The target is a MIP18 family-like domain-containing protein from Chloroflexota.

Target sequence: MSLEATLREQILLRLVQVIDPETGVDVLRMQLVEDLEVDEATGTVSYRFRPSSPLCPLALSLATDIKHAIAGIPGVHQQHITVTNYVRAEDLTQIINQDEA

Starting antibody Fv, numbered sequentially along each chain: VH: EVQLQESGPSLVKPSQTLSLTCSVTGDSGSPGQWSWIRKFPGNKLEYMGYISYVGFTLYHPSLKSRISITRDTSKNQYYLQLNSVTTEDTATYYCARAVGQYWGQGTSVTVSS VL: DIVLTQSPATLSVTPGDSVSLSCRASQSTLSLWHWYQQKSHESPRLLIKYQPILVSGIPSRFSGSGSGTDFTLSINSVETEDFGMYFCQQVDFEIDTFGGGTKLEIK

Structure prediction before any mutation:
Amino acid sequence: MSLEATLREQILLRLVQVIDPETGVDVLRMQLVEDLEVDEATGTVSYRFRPSSPLCPLALSLATDIKHAIAGIPGVHQQHITVTNYVRAEDLTQIINQDEA
Amino acid sequence: EVQLQESGPSLVKPSQTLSLTCSVTGDSGSPGQWSWIRKFPGNKLEYMGYISYVGFTLYHPSLKSRISITRDTSKNQYYLQLNSVTTEDTATYYCARAVGQYWGQGTSVTVSS
Amino acid sequence: DIVLTQSPATLSVTPGDSVSLSCRASQSTLSLWHWYQQKSHESPRLLIKYQPILVSGIPSRFSGSGSGTDFTLSINSVETEDFGMYFCQQVDFEIDTFGGGTKLEIK
């Protein structure tokens, strides 16, 4: 079996590089990404985005940075994101799941 | 190249405060975290906590009532303060840069009367 | 809290043998895993970061594998400089956790 990183491992490696500017700590250690599920056959990635505060002023920009970091990985074709712990969770969920291509 | 070196007392009496310094050379701005880790007699490692490049801290739950990690960015130094030590705090103390690529040499601290 | 259990505690081998060191987590996490070597009177040395990535400068006889809660460090054809302590580390969301270590010693 090759020692090459799985799609899930590649995603985690990209996410450790996404920094929450409020803390200077990556989004994984800050628990901003939860319940990550990867269907490698279809390239479908599902997760919850949980801002550290319900009033986080950077929620949209962080959600966007996370989505873009994952989208840049070969083999990722679709993301399904649920926003939680945010005053505008339903609105942000709709916005961040809009297809861009 | 990043280099880290710990300094401080090698002997501390019970109930006193242990104060250690981590001096860093060769890195001046990368995002990251500076950590304190200790190794007990018997080769058990404990991750004590960290401070990020913007000053955010997180501590091991068993230590958070008596630990403080601080920094002086002008001196590129990171500090550990551990209050109310007991003999159970006898260990070799390391500073490290997460993800653990760079470690100091370690400093041995004995807590004894 | 996550507990990392390393086994065996001590592994006695002859140079040239191939060995596997086990690290088992009490629960699965999103974090990736690290492996360290520590020789007497030295600081820990990172071997594998974000398993399976081998750190630059580490010999290719070292490799990491595993998934879920079970992870393995393999050393193909142990050399005399490989004897020492080995630690796994899992980066927890709250705090990092180390395994208890495996001592690799000459038989």

All structures and binding outcomes here are computational predictions, and none has been measured.

## Trial 1: VH 53 and VL 93

VH Y53→F + VL F93→L ranks worse than the starting design, which remains the reference, the best design so far. VH Y53 in CDR-H2 rests against target G24, and VL F93 in CDR-L3 against target Q31. The variant gives up a hydroxyl at one site and an aromatic ring at the other. It cannot be placed reliably on the target, and neither substitution can be blamed alone.

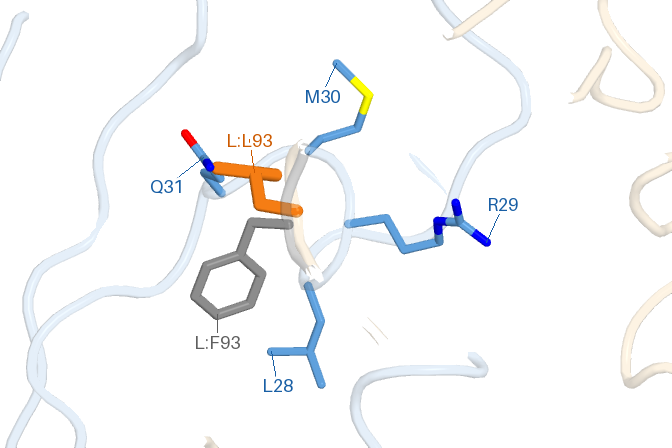
VL F93→L laid onto the reference pose, with the old side chain gray, the new one orange and target L28, R29, M30 and Q31 blue. In every panel, a dashed line is a polar contact in that particular model; some don't hold up in repeat predictions, and the text doesn't count them.

## Trial 2: VL 50

VL Y50→R is predicted to impair binding. This CDR-L2 tyrosine covers target L13 and V16, a hydrophobic patch on a helix. No dependable pose emerges for the arginine variant, but a flexible, charged side chain is probably a poor replacement for a ring on that surface.

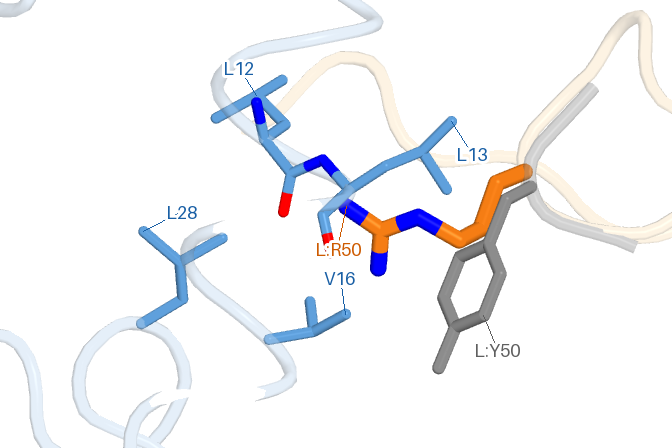
VL Y50→R laid onto the reference pose, beside target L12, L13, V16 and L28.

## Trial 3: VL 52 and 91

VL P52→S + VL V91→Q gives a better predicted binder and becomes the reference. In CDR-L2, proline's contact with target L3 gives way to a hydrogen bond from serine to target E9. In CDR-L3, valine only grazes target R29, whereas the longer glutamine lies against it. Both substitutions put a polar side chain beside a charged target residue, and either could account for the gain.

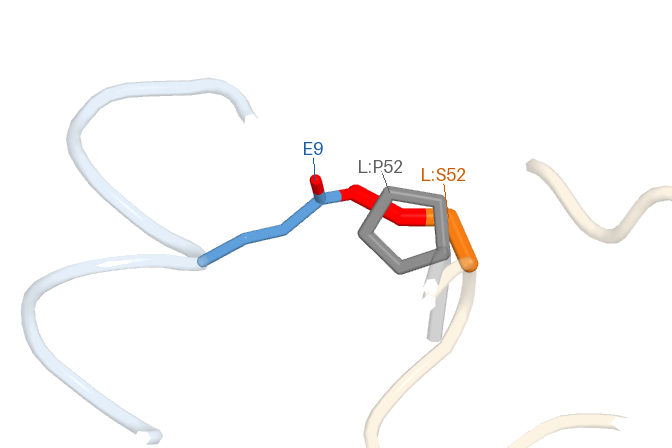
VL P52→S near target E9, with the old binder laid onto the new pose.

## Trial 4: VL 91 and 96

VL Q91→K + VL D96→L is expected to hurt badly. Both CDR-L3 residues engage target R29 in the reference, Q91 by packing and D96 through a salt bridge. The variant's placement is uncertain, but removing the acid while adding a positive charge probably makes this site inhospitable to arginine.

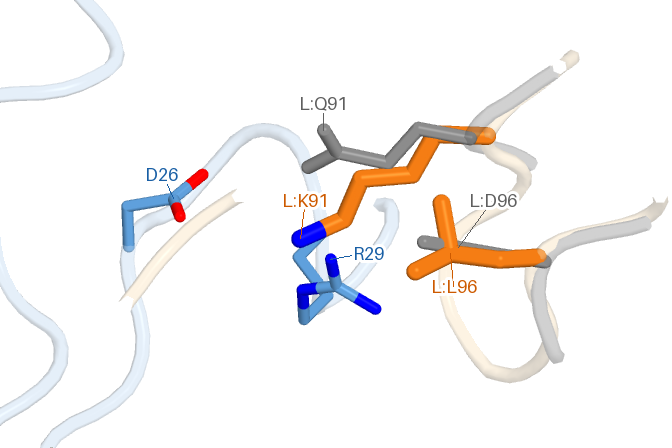
VL Q91→K + VL D96→L laid onto the reference pose, beside target D26 and R29.

## Trial 5: VL 50 and 92

VL Y50→F + VL D92→N is inferior by the score. Phenylalanine keeps the ring that meets target L13 and V16 but lacks the hydroxyl. Asparagine removes a charge from a CDR-L3 position that scarcely reaches target Q31. The variant has no trustworthy pose, and the old contacts do not explain the cost of such conservative changes.

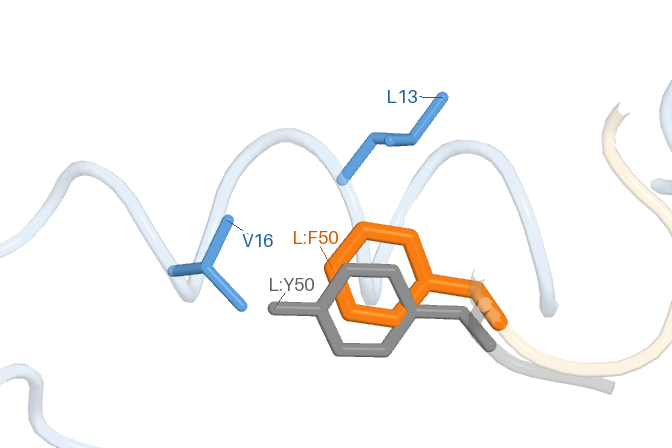
VL Y50→F beside target L13 and V16.

## Trial 6: VL 30 and 93

VL L30→F + VL F93→G is predicted to improve binding, and both substitutions are carried forward. In CDR-L1, leucine contacts target L36, while the larger phenylalanine spans target L12 and L36. In CDR-L3, glycine trades the ring's packing against target Q31 for a backbone hydrogen bond to it.

Neighbors gain hydrogen bonds too, VL S31 to target R8 and the VL D92 backbone to target Q31. Fuller hydrophobic coverage and a closer backbone approach may both contribute.

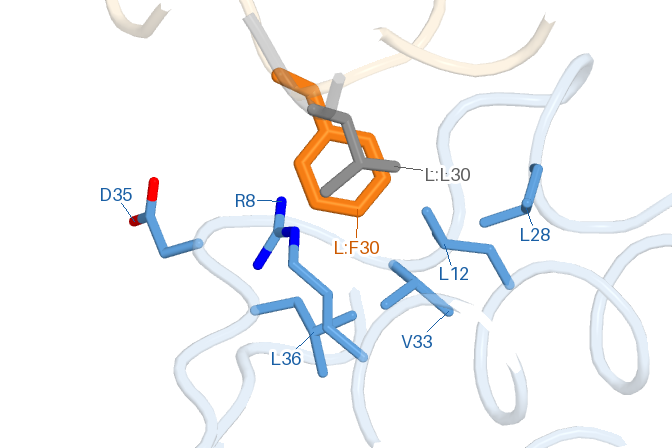
VL L30→F among target R8, L12, L28, V33, D35 and L36.

## Trial 7: VL 92

With VL D92→G, the design ranks far better and becomes the reference. The position loses its backbone hydrogen bond and now only brushes target Q31. The bond from VL S31 to target R8 also disappears, while VL F30 gains contact with target E34.

These contacts do not explain so large a gain. Glycine may let the loop relax, or it may help to remove a negative charge near the acidic target E34 and D35.

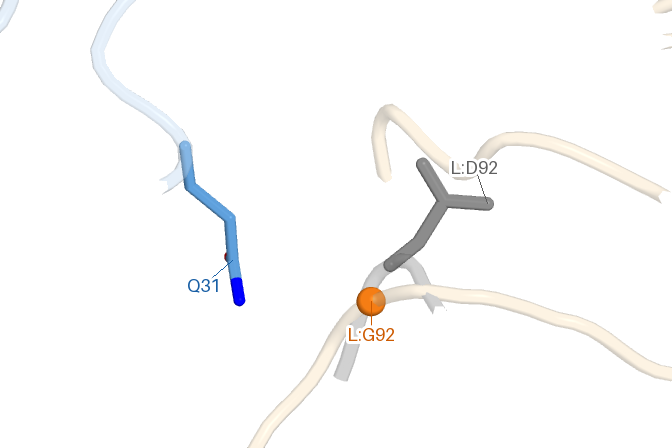
VL D92→G beside target Q31.

## Trial 8: VH 99 and VL 94

VH V99→R + VL E94→P makes a much poorer predicted binder. Neither original residue holds a steady target contact. The arginine in CDR-H3 forms a salt bridge with target D26 but also approaches the like charge of target R29, and the proline in CDR-L3 just skims target Q31.

VL Y50 gains contact with target L13. However, VL F30 leaves target E34, VL Q91 leaves target R29, and VL G93 loses its backbone bond to target Q31. Either charge repulsion or a constrained loop could be responsible.

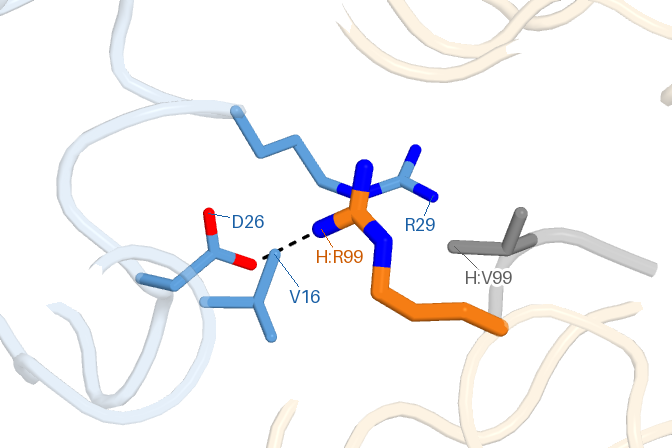
VH V99→R beside target V16, D26 and R29.

## Trial 9: VH 33 and VL 96

VH Q33→A + VL D96→Q ranks far worse. VH Q33 in CDR-H1 lies against target V25 and R29 and hydrogen-bonds to the latter, while VL D96 supplies that arginine's countercharge. Alanine cannot make the side-chain bond, and glutamine cannot make the salt bridge. Stripping target R29 of both partners plausibly explains why no convincing complex is predicted.

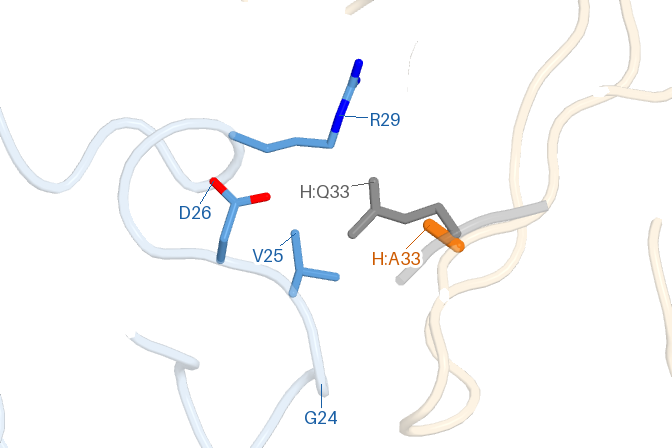
VH Q33→A laid onto the reference pose, beside target G24, V25, D26 and R29.

## Trial 10: VH 99

On its own, VH V99→R is predicted to impair binding severely. Where valine has no lasting contact, arginine reaches target V16 and pairs with target D26. VL L32 and VL Y50 also gain packing against target L12 and L13, respectively.

The contacts thus fail to explain the loss, although partly burying a charge may cost more than the salt bridge returns. The arginine evidently does not need the proline of trial 8 to lower the ranking.

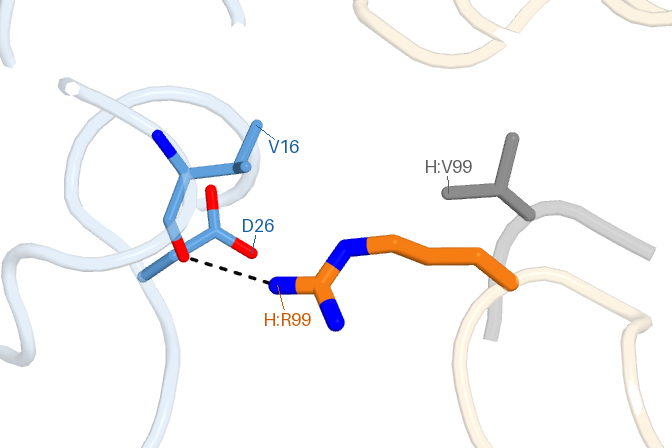
VH V99→R beside target V16 and D26.

## Trial 11: VL 32 and 49

By the score, VL L32→M + VL K49→F is far inferior. VL L32 in CDR-L1 makes a hydrophobic contact with target L28, and the framework residue VL K49 hardly meets target L13. Methionine may fit less snugly, or the new ring may crowd its neighbors. Without a reliable pose, the cause stays open.

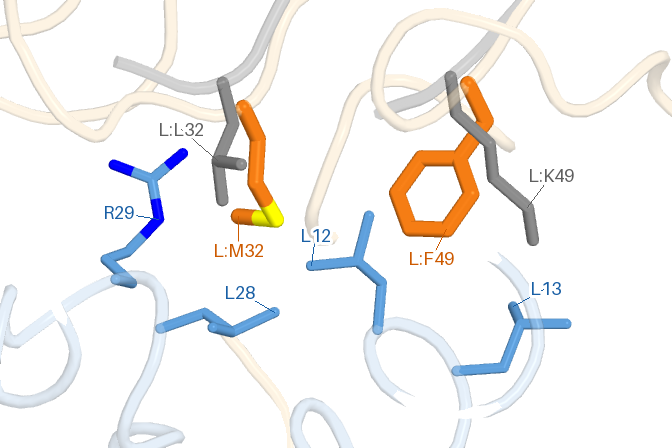
VL L32→M + VL K49→F laid onto the reference pose, beside target L12, L13, L28 and R29.

## Trial 12: VH 56

VH F56→L is expected to hurt greatly. Both side chains contact target T23 from CDR-H2, but with leucine the hydrogen bond from VH Q33 to target R29 is lost. The broad, flat ring may hold VH against this target loop in a way that supports nearby bonds.

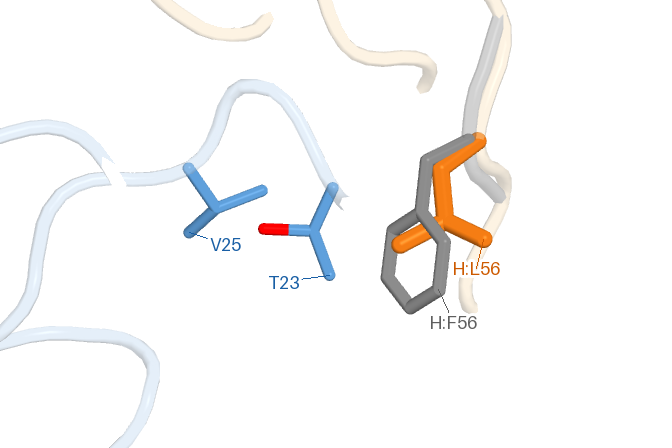
VH F56→L beside target T23 and V25.

## Trial 13: VL 32 and 96

VL L32→I + VL D96→G yields a far poorer predicted binder. Isoleucine shifts the branch point of the side chain facing target L28, and glycine removes the acid paired with target R29. The variant finds no well-defined pose. The missing salt bridge is a likely cause, as in trials 4 and 9, though each of these trials includes a second substitution.

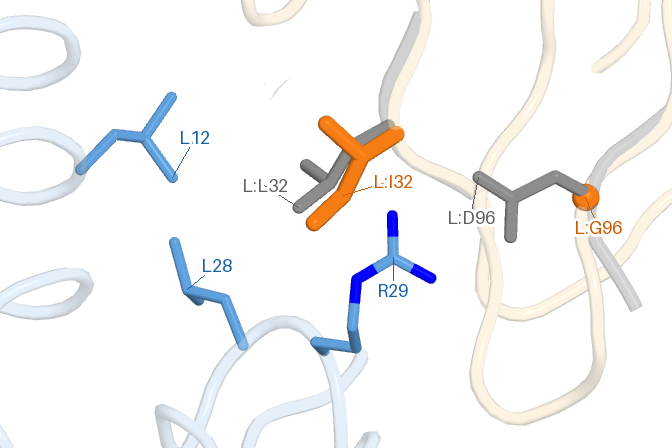
VL L32→I + VL D96→G laid onto the reference pose, beside target L12, L28 and R29.

## Trial 14: VL 30 and 32

VL F30→Y + VL L32→P ranks much worse. Phenylalanine lies across target E34, D35 and L36, of which tyrosine retains only D35. Proline keeps leucine's contact with target L28. The added hydroxyl may displace the ring, or proline may reshape CDR-L1 and draw it away.

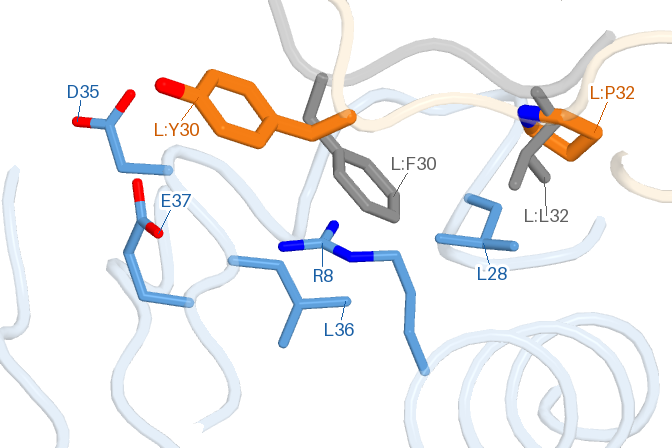
VL F30→Y + VL L32→P near target R8, L28, D35, L36 and E37, with the old binder laid onto the new pose.

## Trial 15: VL 30 and 53

VL F30→R + VL I53→F is predicted to impair binding. Arginine exchanges the ring's packing across target E34, D35 and L36 for a hydrogen bond to target Q31. In CDR-L2, phenylalanine keeps isoleucine's contact with target L13 but not with target E9. VL L32 gains contact with target L12, and VL Q91 a hydrogen bond to target R29, which apparently do not make up for the lost packing.

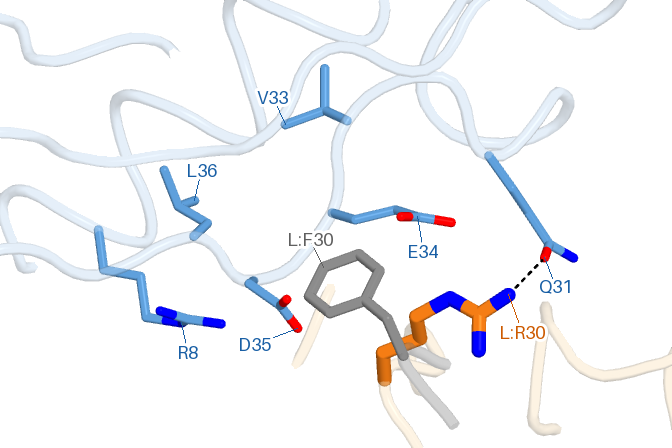
VL F30→R among target R8, Q31, V33, E34, D35 and L36.

## The final design

The best design overall comes from trial 7 and carries VL L30→F + P52→S + V91→Q + D92→G + F93→G, with VH unchanged. It ranks far better than the start, and its interface is predicted with moderate confidence.

Final sequence: VH: EVQLQESGPSLVKPSQTLSLTCSVTGDSGSPGQWSWIRKFPGNKLEYMGYISYVGFTLYHPSLKSRISITRDTSKNQYYLQLNSVTTEDTATYYCARAVGQYWGQGTSVTVSS VL: DIVLTQSPATLSVTPGDSVSLSCRASQSTFSLWHWYQQKSHESPRLLIKYQSILVSGIPSRFSGSGSGTDFTLSINSVETEDFGMYFCQQQGGEIDTFGGGTKLEIK

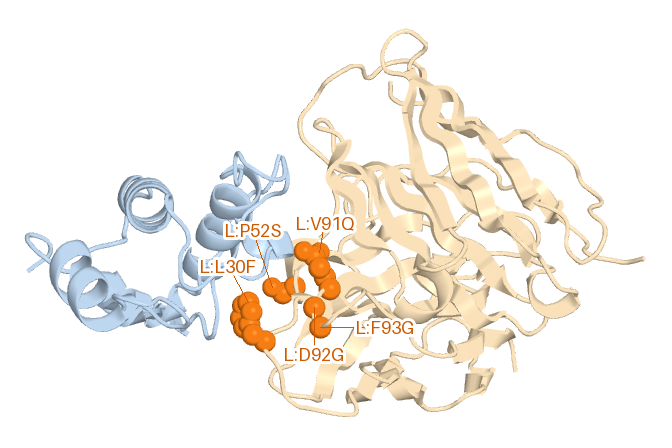
The final complex, with the target pale blue, the binder pale orange and side chains that differ from the start as orange spheres.

## What the predictions favor

The predictions favor a binder that surrounds target R29 with an acid at VL 96, glutamines at VH 33 and VL 91, and a tyrosine at VH 50. Nearby, CDR-H2 holds target T23 and G24 through a hydrogen bond from VH S52 to the T23 backbone and packing by VH Y53, V54 and F56. At VH 56, phenylalanine is strongly preferred to leucine.

In VL, the favored hydrophobic contacts are F30 across target E34 to L36, L32 on target L28, and Y50 and I53 on the helix bearing target L13 and V16. A small polar serine at VL 52 bonds to target E9. Glycines at VL 92 and 93 suit the approach to target Q31, although only the benefit at VL 92 is shown in isolation.

The predictions argue against arginine at VL 50 or VH 99, even when the latter adds a salt bridge. With less certainty, because the substitutions come in pairs, they also argue against removing the acid at VL 96 or replacing VL F30 or L32.